A tryptophan, set in a run of β-strand rich in tyrosines, marks the binding site on the target, a bacterial AraC-type arabinose-binding/dimerisation domain-containing protein. The binder is an antibody Fv of 224 residues.

Target sequence: MLVELGKYKNLSEKDISEILMKEGFKRVYVWEDYPGSYYPEHSHEFYSAHIVLEGEIKIKTSEGEFVFRKGDRFDVEKGEIHSAKIGPKGCRYIVGEK

Starting design: VH: DVQLKQSGPGLVQPSQSLSITCTVSGFPLADYQIHWVRQSPGKGLEWLGVIFHDNRTTYNAAFISRLTISKDNSKSQVFFKMNSLQANDTGIYYCGRESWMRIIDYWGQGTSVTVSS VL: DIQMTQTTSSLSASLGDRVTISCRASQDIYSFLNWYQQKPDGTVKLLIYYDDRLASGVPSRFSGSGSGTDYSLTISNLEQEDIATYFCQQSYKLPLTFGGGTKLEIK

Backbone model:
Amino acid sequence: MLVELGKYKNLSEKDISEILMKEGFKRVYVWEDYPGSYYPEHSHEFYSAHIVLEGEIKIKTSEGEFVFRKGDRFDVEKGEIHSAKIGPKGCRYIVGEK
Amino acid sequence: DVQLKQSGPGLVQPSQSLSITCTVSGFPLADYQIHWVRQSPGKGLEWLGVIFHDNRTTYNAAFISRLTISKDNSKSQVFFKMNSLQANDTGIYYCGRESWMRIIDYWGQGTSVTVSS
Amino acid sequence: DIQMTQTTSSLSASLGDRVTISCRASQDIYSFLNWYQQKPDGTVKLLIYYDDRLASGVPSRFSGSGSGTDYSLTISNLEQEDIATYFCQQSYKLPLTFGGGTKLEIK
Repeated sequence: MLVELGKYKNLSEKDISEILMKEGFKRVYVWEDYPGSYYPEHSHEFYSAHIVLEGEIKIKTSEGEFVFRKGDRFDVEKGEIHSAKIGPKGCRYIVGEK
Repeated sequence: DVQLKQSGPGLVQPSQSLSITCTVSGFPLADYQIHWVRQSPGKGLEWLGVIFHDNRTTYNAAFISRLTISKDNSKSQVFFKMNSLQANDTGIYYCGRESWMRIIDYWGQGTSVTVSS
Repeated sequence: DIQMTQTTSSLSASLGDRVTISCRASQDIYSFLNWYQQKPDGTVKLLIYYDDRLASGVPSRFSGSGSGTDYSLTISNLEQEDIATYFCQQSYKLPLTFGGGTKLEIK
């Protein structure tokens, strides 16, 4: 799992979306998860990037547990097994898929 | 196999409460969100609320004053209670499991509810 | 709230036909659009999720397509078991919202 902490905290939502499009992500959108949301272990048939705009998300992989906040990025590889717990104030993040 | 089985009374008198128990099997209730949806002649399919894995709830604003969703993970049961039923609350009430990103992948068989006027 | 519209409330077709059911959202939902089949006995089954992905066990004669605000469900080679009401539903935001349904009849 690729991780970049704090790299995007001073960028606008539009700037972040443009960065992901230039990196070749075909689908770029804002996702909002509500407090108490939980995604049990799963994987995807695509590569995805996630950049946190607001709130907090905890990601659990075979490599450990990671907490991401505003300006943090984490990418999930195709087939990578992970679970996600949403923080107490929810989480809004930009998603790029390719 | 994933199953959601519903129980509860089919006939309710006006101003009384509706209680439905959704008993789940084939997955650990503690890890999943459970949604409630009803179907009525006047409004079609209408989302009522969700109970999250950690017992937090979010309700449709139209129902928040009279709806309570709770659960007991050790019994694999979700409890739906709606107070002050009126004739326009007549319909079919469903529980449903959220698989991923608010997708309801398995539905209970439905509980048909008639509120006599 | 995001409003979902299915303008066709009922549809008649013959066995073996190809039918398309349309659904429109009041705003962009970024392909977070699901299709459900409700049989006459009231049982509800997920057919399509995330616009075009088949749920487990769903025959390949069902397909979804669309983007932005406009989505469709296509059923090819209609069979007798396809007699049902079909609902679209957006999962992009709470509250979850559904189209009004399209009842499919075989003539």

All structures and binding effects described here are computed predictions, not measurements. Binder residues carry the prefix H: (heavy chain) or L: (light chain), and target residues have none. Numbering runs sequentially along each chain.

At the outset, the target's tryptophan, W31, lies against H:M101, H:R102, L:F32 and L:Y92. CDR-H2 covers the stretch from Y34 to Y38, while the light chain reaches R27, Y29 and E97. Each candidate is made from, and compared with, the template, meaning the best design so far.

## Candidate 1

Modeling suggests that with L:Y30D in CDR-L1 and L:K93W and L:L94Y in CDR-L3, the binder loses much of its affinity. In the template, L:Y30 rests against Y29 and L:L94 against Y34, while L:K93 has no stable partner. The candidate cannot be placed reliably on the target, so no particular contact can be blamed.

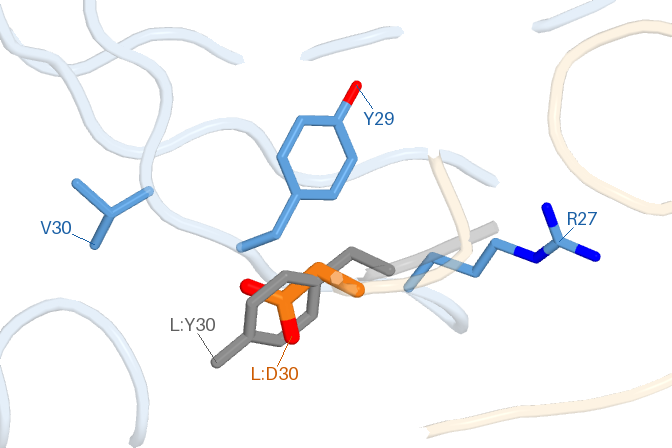
L:Y30D near R27, Y29 and V30, with the old side chain gray, the new one orange and target residues blue. Each close-up shows one of several predicted models, with close polar atoms joined by dashes; the text counts only contacts that most of the models share.

## Candidate 2

According to the structural model, H:D54E and H:R56D in CDR-H2 increase binding. H:D54 only grazes G36, whereas the longer glutamate forms a salt bridge with K85. H:D56 keeps the arginine's contact with P35 and adds packing and a hydrogen bond at the G36 backbone. These gains may outweigh contacts lost by H:D31, H:Y32 and L:S31, though neither mutation can be credited alone. This candidate becomes the template.

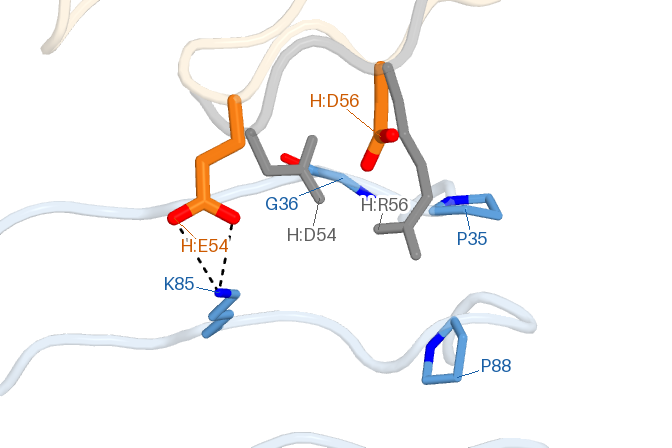
H:R56D and H:D54E with P35, G36, K85 and P88.

## Candidate 3

In predicted binding, the CDR-H3 combination H:W100P, H:M101P and H:I103R improves on the template. Position H:100 keeps Y39 and trades H42 for P40, and H:P101 touches both W31 and Y39, where the template's methionine meets only W31. Position H:103 makes no lasting contact before or after. Prolines offer compact nonpolar faces to aromatic rings and may also stiffen the loop. All three mutations are carried forward.

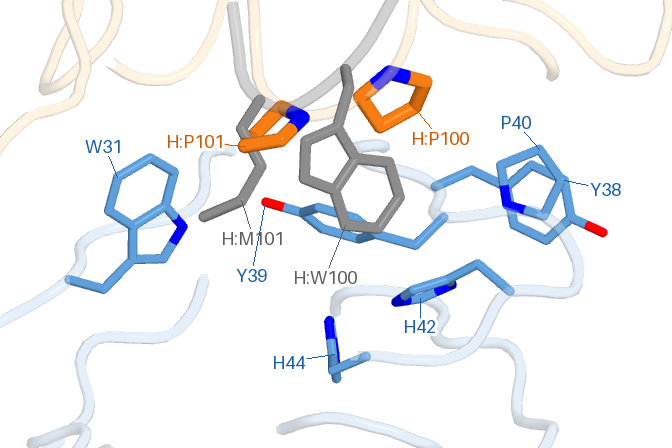
H:W100P and H:M101P among W31, Y39, P40 and H42.

## Candidate 4

With H:H53T and H:T58D in CDR-H2 and L:Y50F in CDR-L2, modeled affinity falls sharply. H:T53 still engages G36 and Y38, and position H:58 stays at the fringe of Y34. Without its hydroxyl, position L:50 loses hydrogen bonds to R27 and E97, and H:D56 also loses its packing against P35 and G36. The cost cannot be assigned to any one of these changes, and the template stands.

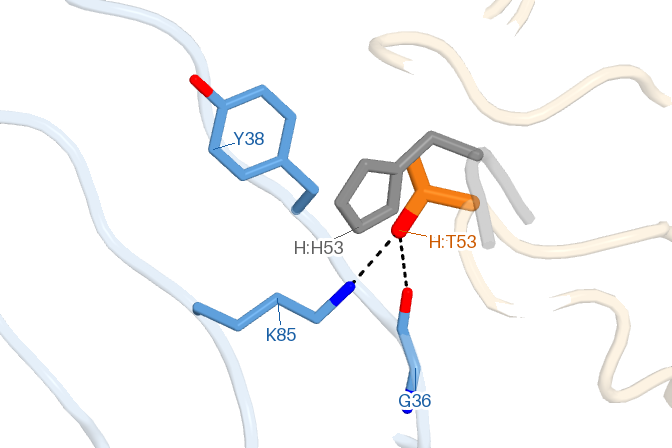
H:H53T beside G36, Y38 and K85.

## Candidate 5

The model indicates that H:H53K, with L:Y30N and L:S31P in CDR-L1, greatly decreases binding. The lysine keeps Y38 but lacks the histidine's hydrogen bond to G36. L:N30 gives up both the packing against Y29 and a backbone hydrogen bond to R27. Although L:P31 now leans on R27, L:Y50 loses its hydrogen bonds too, which suggests a general loosening along the light-chain edge.

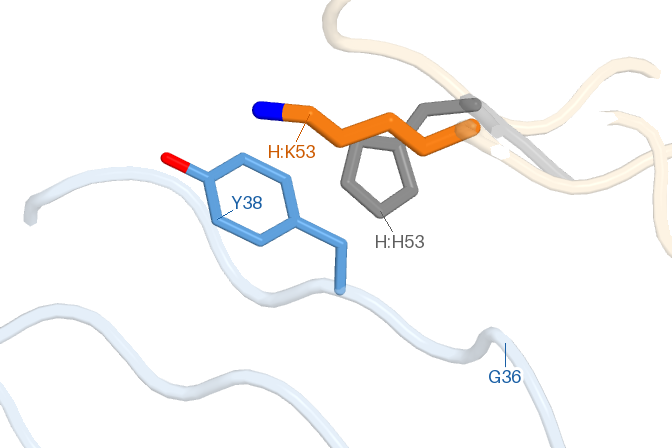
H:H53K with G36 and Y38.

## Candidate 6

For computed binding, H:F52N in CDR-H2, H:R102Y in CDR-H3 and L:F32S in CDR-L1 are a large step backward. In the template, H:F52 covers G36 and S37, H:R102 lies against W31 and bonds to the E32 backbone, and L:F32 spans Y29 and W31. Changing two partners of W31 at once is a plausible cause, but no dependable structure emerges to confirm it.

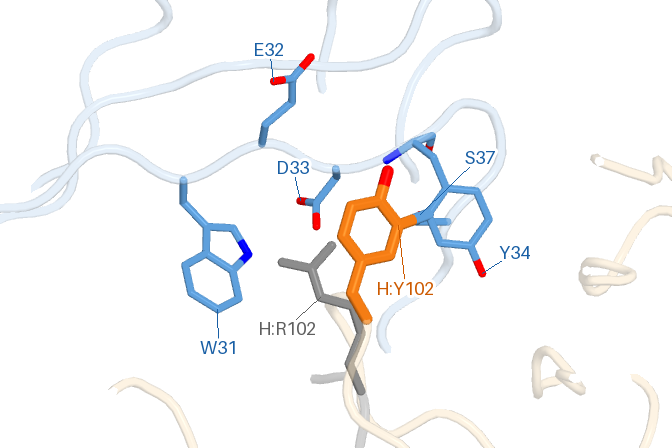
H:R102Y near W31, E32, D33 and Y34.

## Candidate 7

Modeling suggests that upon H:F52A alone, the binder gains affinity. Alanine keeps the contact with G36 and releases S37. Meanwhile H:Q33 in CDR-H1 settles against Y34, S37 and Y38, although L:L94 loses a backbone hydrogen bond to Y34. The phenyl ring may have been holding its neighbors away from the target, so that a smaller residue gives a closer fit overall. This candidate is the new template.

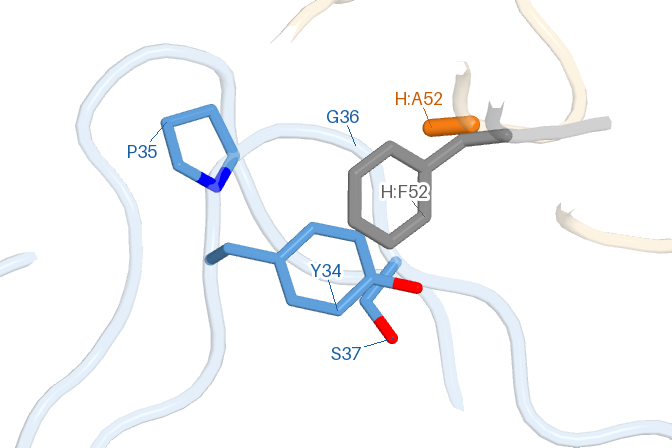
H:F52A facing Y34, P35, G36 and S37.

## Candidate 8

According to the model, H:D56I together with the reversion H:P101M decreases binding. Isoleucine retains P35 and G36 and reaches P88, but its side chain cannot hydrogen-bond to the G36 backbone. Methionine touches W31 and Y39 just as proline does. The contacts explain little here, though a more flexible CDR-H3 is one possible cost.

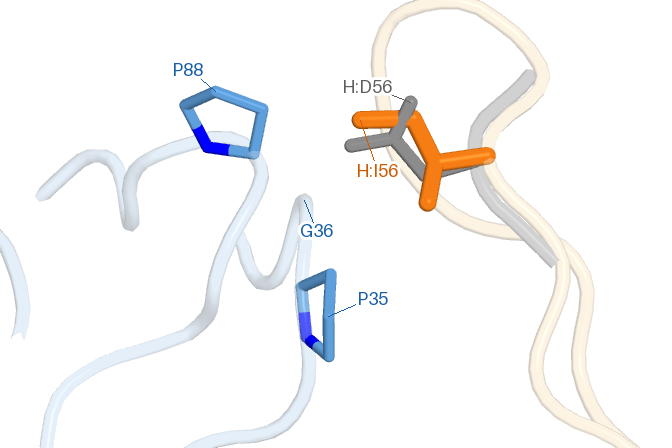
H:D56I with P35, G36 and P88.

## Candidate 9

In predicted binding, H:D56K is neither a clear gain nor a clear loss. Like isoleucine, lysine contacts P35, G36 and P88 and gives up the aspartate's hydrogen bond. Neither that bond nor the negative charge therefore seems essential, which hints that H:P101M contributes to the loss in candidate 8. The template keeps H:D56.

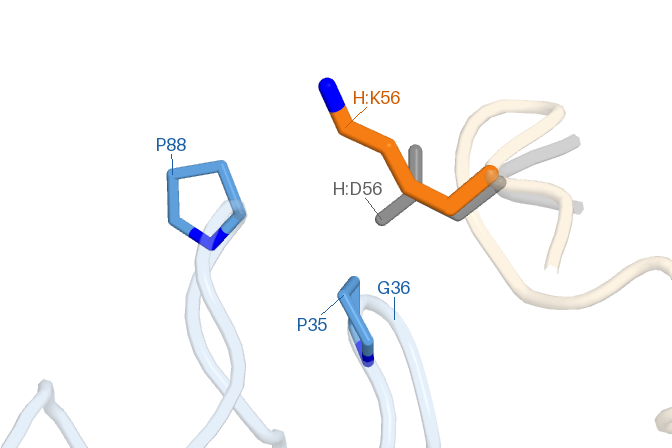
H:D56K with P35, G36 and P88.

## Candidate 10

With the reversion H:P100W and the CDR-L3 mutation L:S91G, the binder is predicted to lose affinity. Tryptophan keeps Y39 and exchanges P40 for H44, while neighboring H:P101 comes away from both W31 and Y39. Position L:91 only skims W31 in either form. The bulky indole may displace the loop, although an effect of the glycine cannot be excluded.

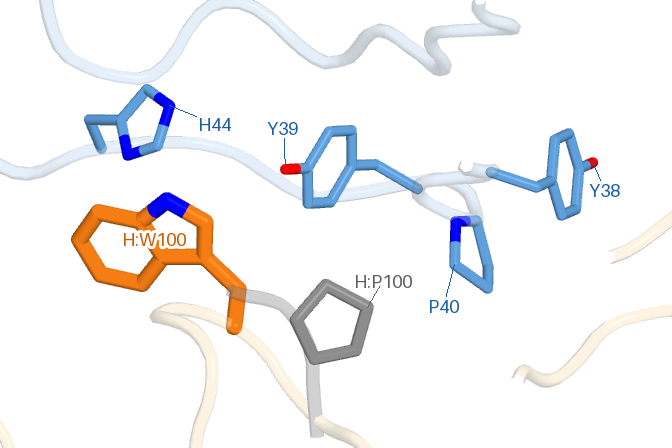
H:P100W near Y38, Y39, P40 and H44.

## Candidate 11

In the structural model, H:A52R with H:E98Q and H:P100W in CDR-H3 strongly decreases binding. The arginine spreads over Y34, G36 and S37, and the tryptophan reaches Y39, H44 and F46. However, position H:98 loses its hydrogen bond to Y34, and H:Q33 loses its hold on Y34 and Y38. The large side chains appear to gain their contacts at the expense of more useful ones.

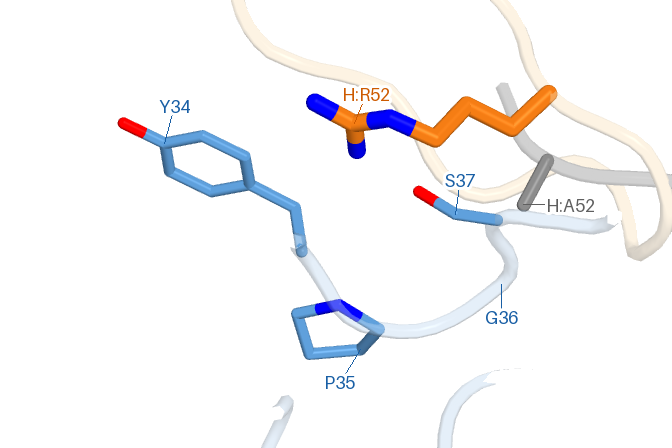
H:A52R against Y34, P35, G36 and S37.

## Candidate 12

In terms of computed binding, H:H53L with L:Y30L is about level with the template. H:L53 no longer touches K85, but it rests on Y38 and bonds to G36 through its own backbone. L:L30 preserves both the packing against Y29 and the backbone hydrogen bond to R27. Leucine can apparently do the work of either ring, but neither mutation is adopted.

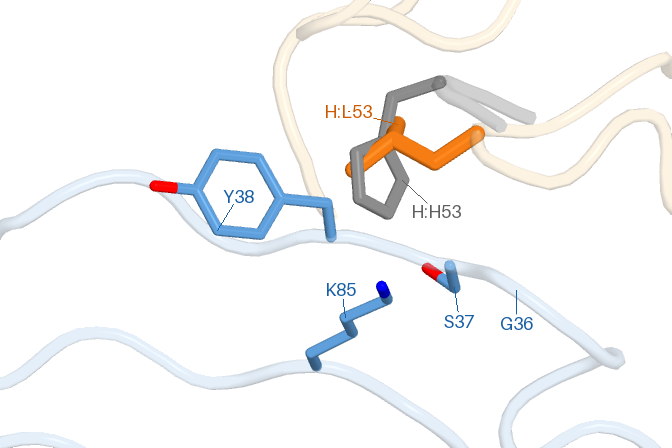
H:H53L among G36, S37, Y38 and K85.

## Candidate 13

Modeling suggests that upon L:Y50T, the binder roughly retains its affinity. The short threonine loses the tyrosine's hydrogen bond to R27 and finds no other partner. Because this mutation stands alone, it indicates that the bond is worth little in this template, and it cautions against blaming candidate 4 on L:Y50F alone. The template is unchanged.

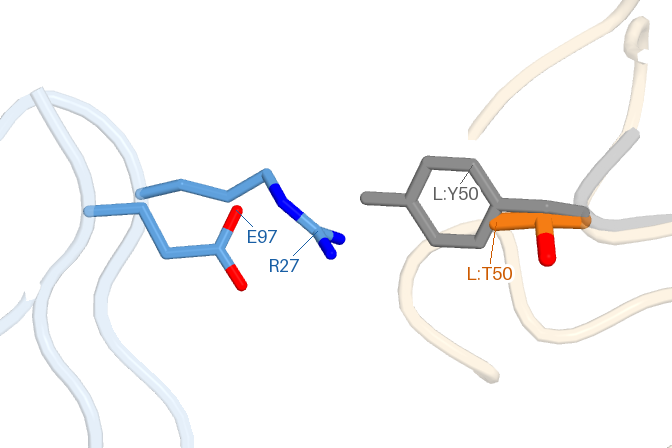
L:Y50T with R27 and E97.

## Candidate 14

According to the model, H:E54M, L:Y30I and L:F32D greatly decrease binding. Methionine cannot form the salt bridge with K85, and the binder shifts on the target. L:I30 leaves R27 and Y29 for a glancing contact with E13, while L:D32 leaves Y29 and W31 and merely brushes V30. A small, charged carboxylate is probably a poor substitute for a phenyl ring against two aromatic residues, though its effect is not isolated.

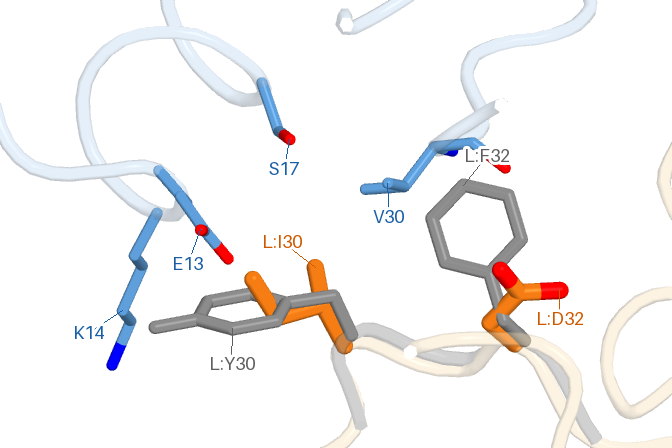
L:Y30I and L:F32D near E13, K14, S17 and V30, with the old binder superimposed on the new pose.

## Candidate 15

For predicted binding, the reversion H:E54D with L:Y50V makes little difference, and the template stays. The aspartate lies against G36 without bridging to K85, and valine loses the hydrogen bond to R27. H:D56 also loses its bond to G36. These polar links seem dispensable here, perhaps because water readily replaces them, so the gain in candidate 2 remains only partly explained.

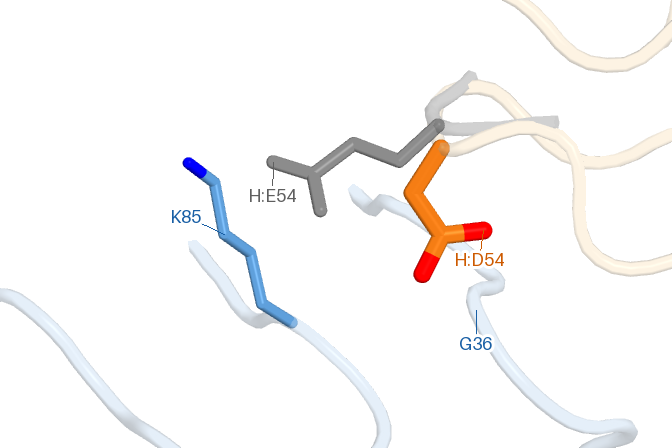
H:E54D with G36 and K85.

## Candidate 16

With H:A52R, H:E54I and the CDR-L3 mutation L:Y92G, expected affinity drops steeply. The model finds no convincing arrangement for the complex, so only the old contacts offer clues. Glycine removes the ring of a residue that lies against W31 and bonds to the V30 backbone. Arginine returns bulk beside G36, and isoleucine cannot pair with the charge of K85.

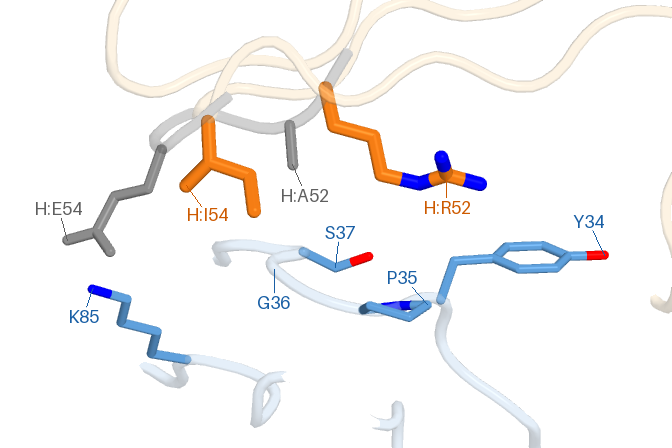
H:A52R and H:E54I near Y34, G36, S37 and K85.

## Candidate 17

The structural model indicates that H:A52Q, H:E98L and L:Y50N greatly decrease binding. Glutamine adds a hydrogen bond to S37, but H:Q33 loses its packing against Y34 and S37 and its bond to the Y38 backbone. H:L98 loses the bond to Y34, and L:N50 the bond to R27. Since position L:50 tolerates that loss elsewhere, the heavy-chain mutations are the likelier cause, echoing candidate 11.

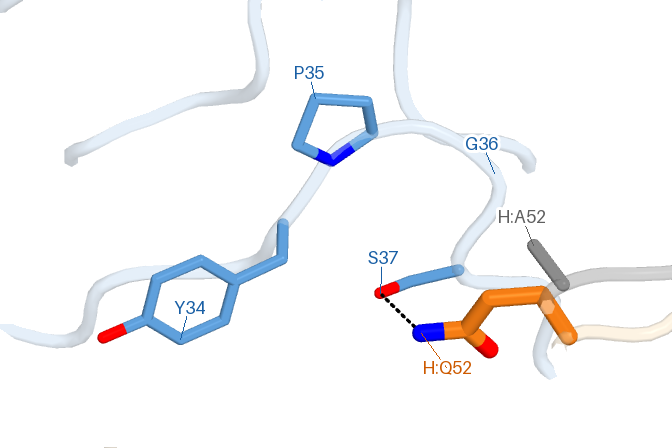
H:A52Q facing Y34, P35, G36 and S37.

## The resulting design

Candidate 7 is the best overall, and its predicted binding is far better than that of the starting design. It carries H:F52A, H:D54E, H:R56D, H:W100P, H:M101P and H:I103R with an unchanged light chain, and its interface is modeled with confidence.

Final design: VH: DVQLKQSGPGLVQPSQSLSITCTVSGFPLADYQIHWVRQSPGKGLEWLGVIAHENDTTYNAAFISRLTISKDNSKSQVFFKMNSLQANDTGIYYCGRESPPRRIDYWGQGTSVTVSS VL: DIQMTQTTSSLSASLGDRVTISCRASQDIYSFLNWYQQKPDGTVKLLIYYDDRLASGVPSRFSGSGSGTDYSLTISNLEQEDIATYFCQQSYKLPLTFGGGTKLEIK

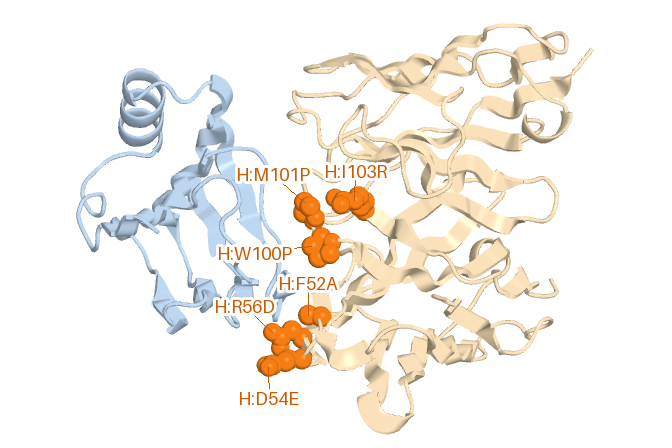
The whole final complex, with the target pale blue, the binder pale orange and side chains that differ from the start as orange spheres.

## What the target asks of a binder

The predictions favor a binder that covers the target's aromatic residues closely. W31 is enclosed by H:P101, H:R102, L:F32 and L:Y92, and every candidate that replaces one of these fares worse, although always alongside other mutations. Compact prolines at H:100 and H:101 suit the surface around Y39, and either tyrosine or leucine at L:30 serves against Y29.

Along Y34 to Y38, the clearest preference is for a small residue at H:52. With alanine there, H:Q33 lies against the strand and bonds to the Y38 backbone, and H:E98 bonds to Y34. Histidine or leucine fits at H:53. The model is more permissive about peripheral polar contacts, accepting glutamate or aspartate at H:54, aspartate or lysine at H:56, and tyrosine, threonine or valine at L:50.

The predictions disfavor bulk at H:52, along with combinations that restore tryptophan at H:100, replace H:E98, or put small or polar residues at L:30, L:32 or L:92. A larger side chain is best avoided wherever its new contacts come at the cost of those its neighbors already make.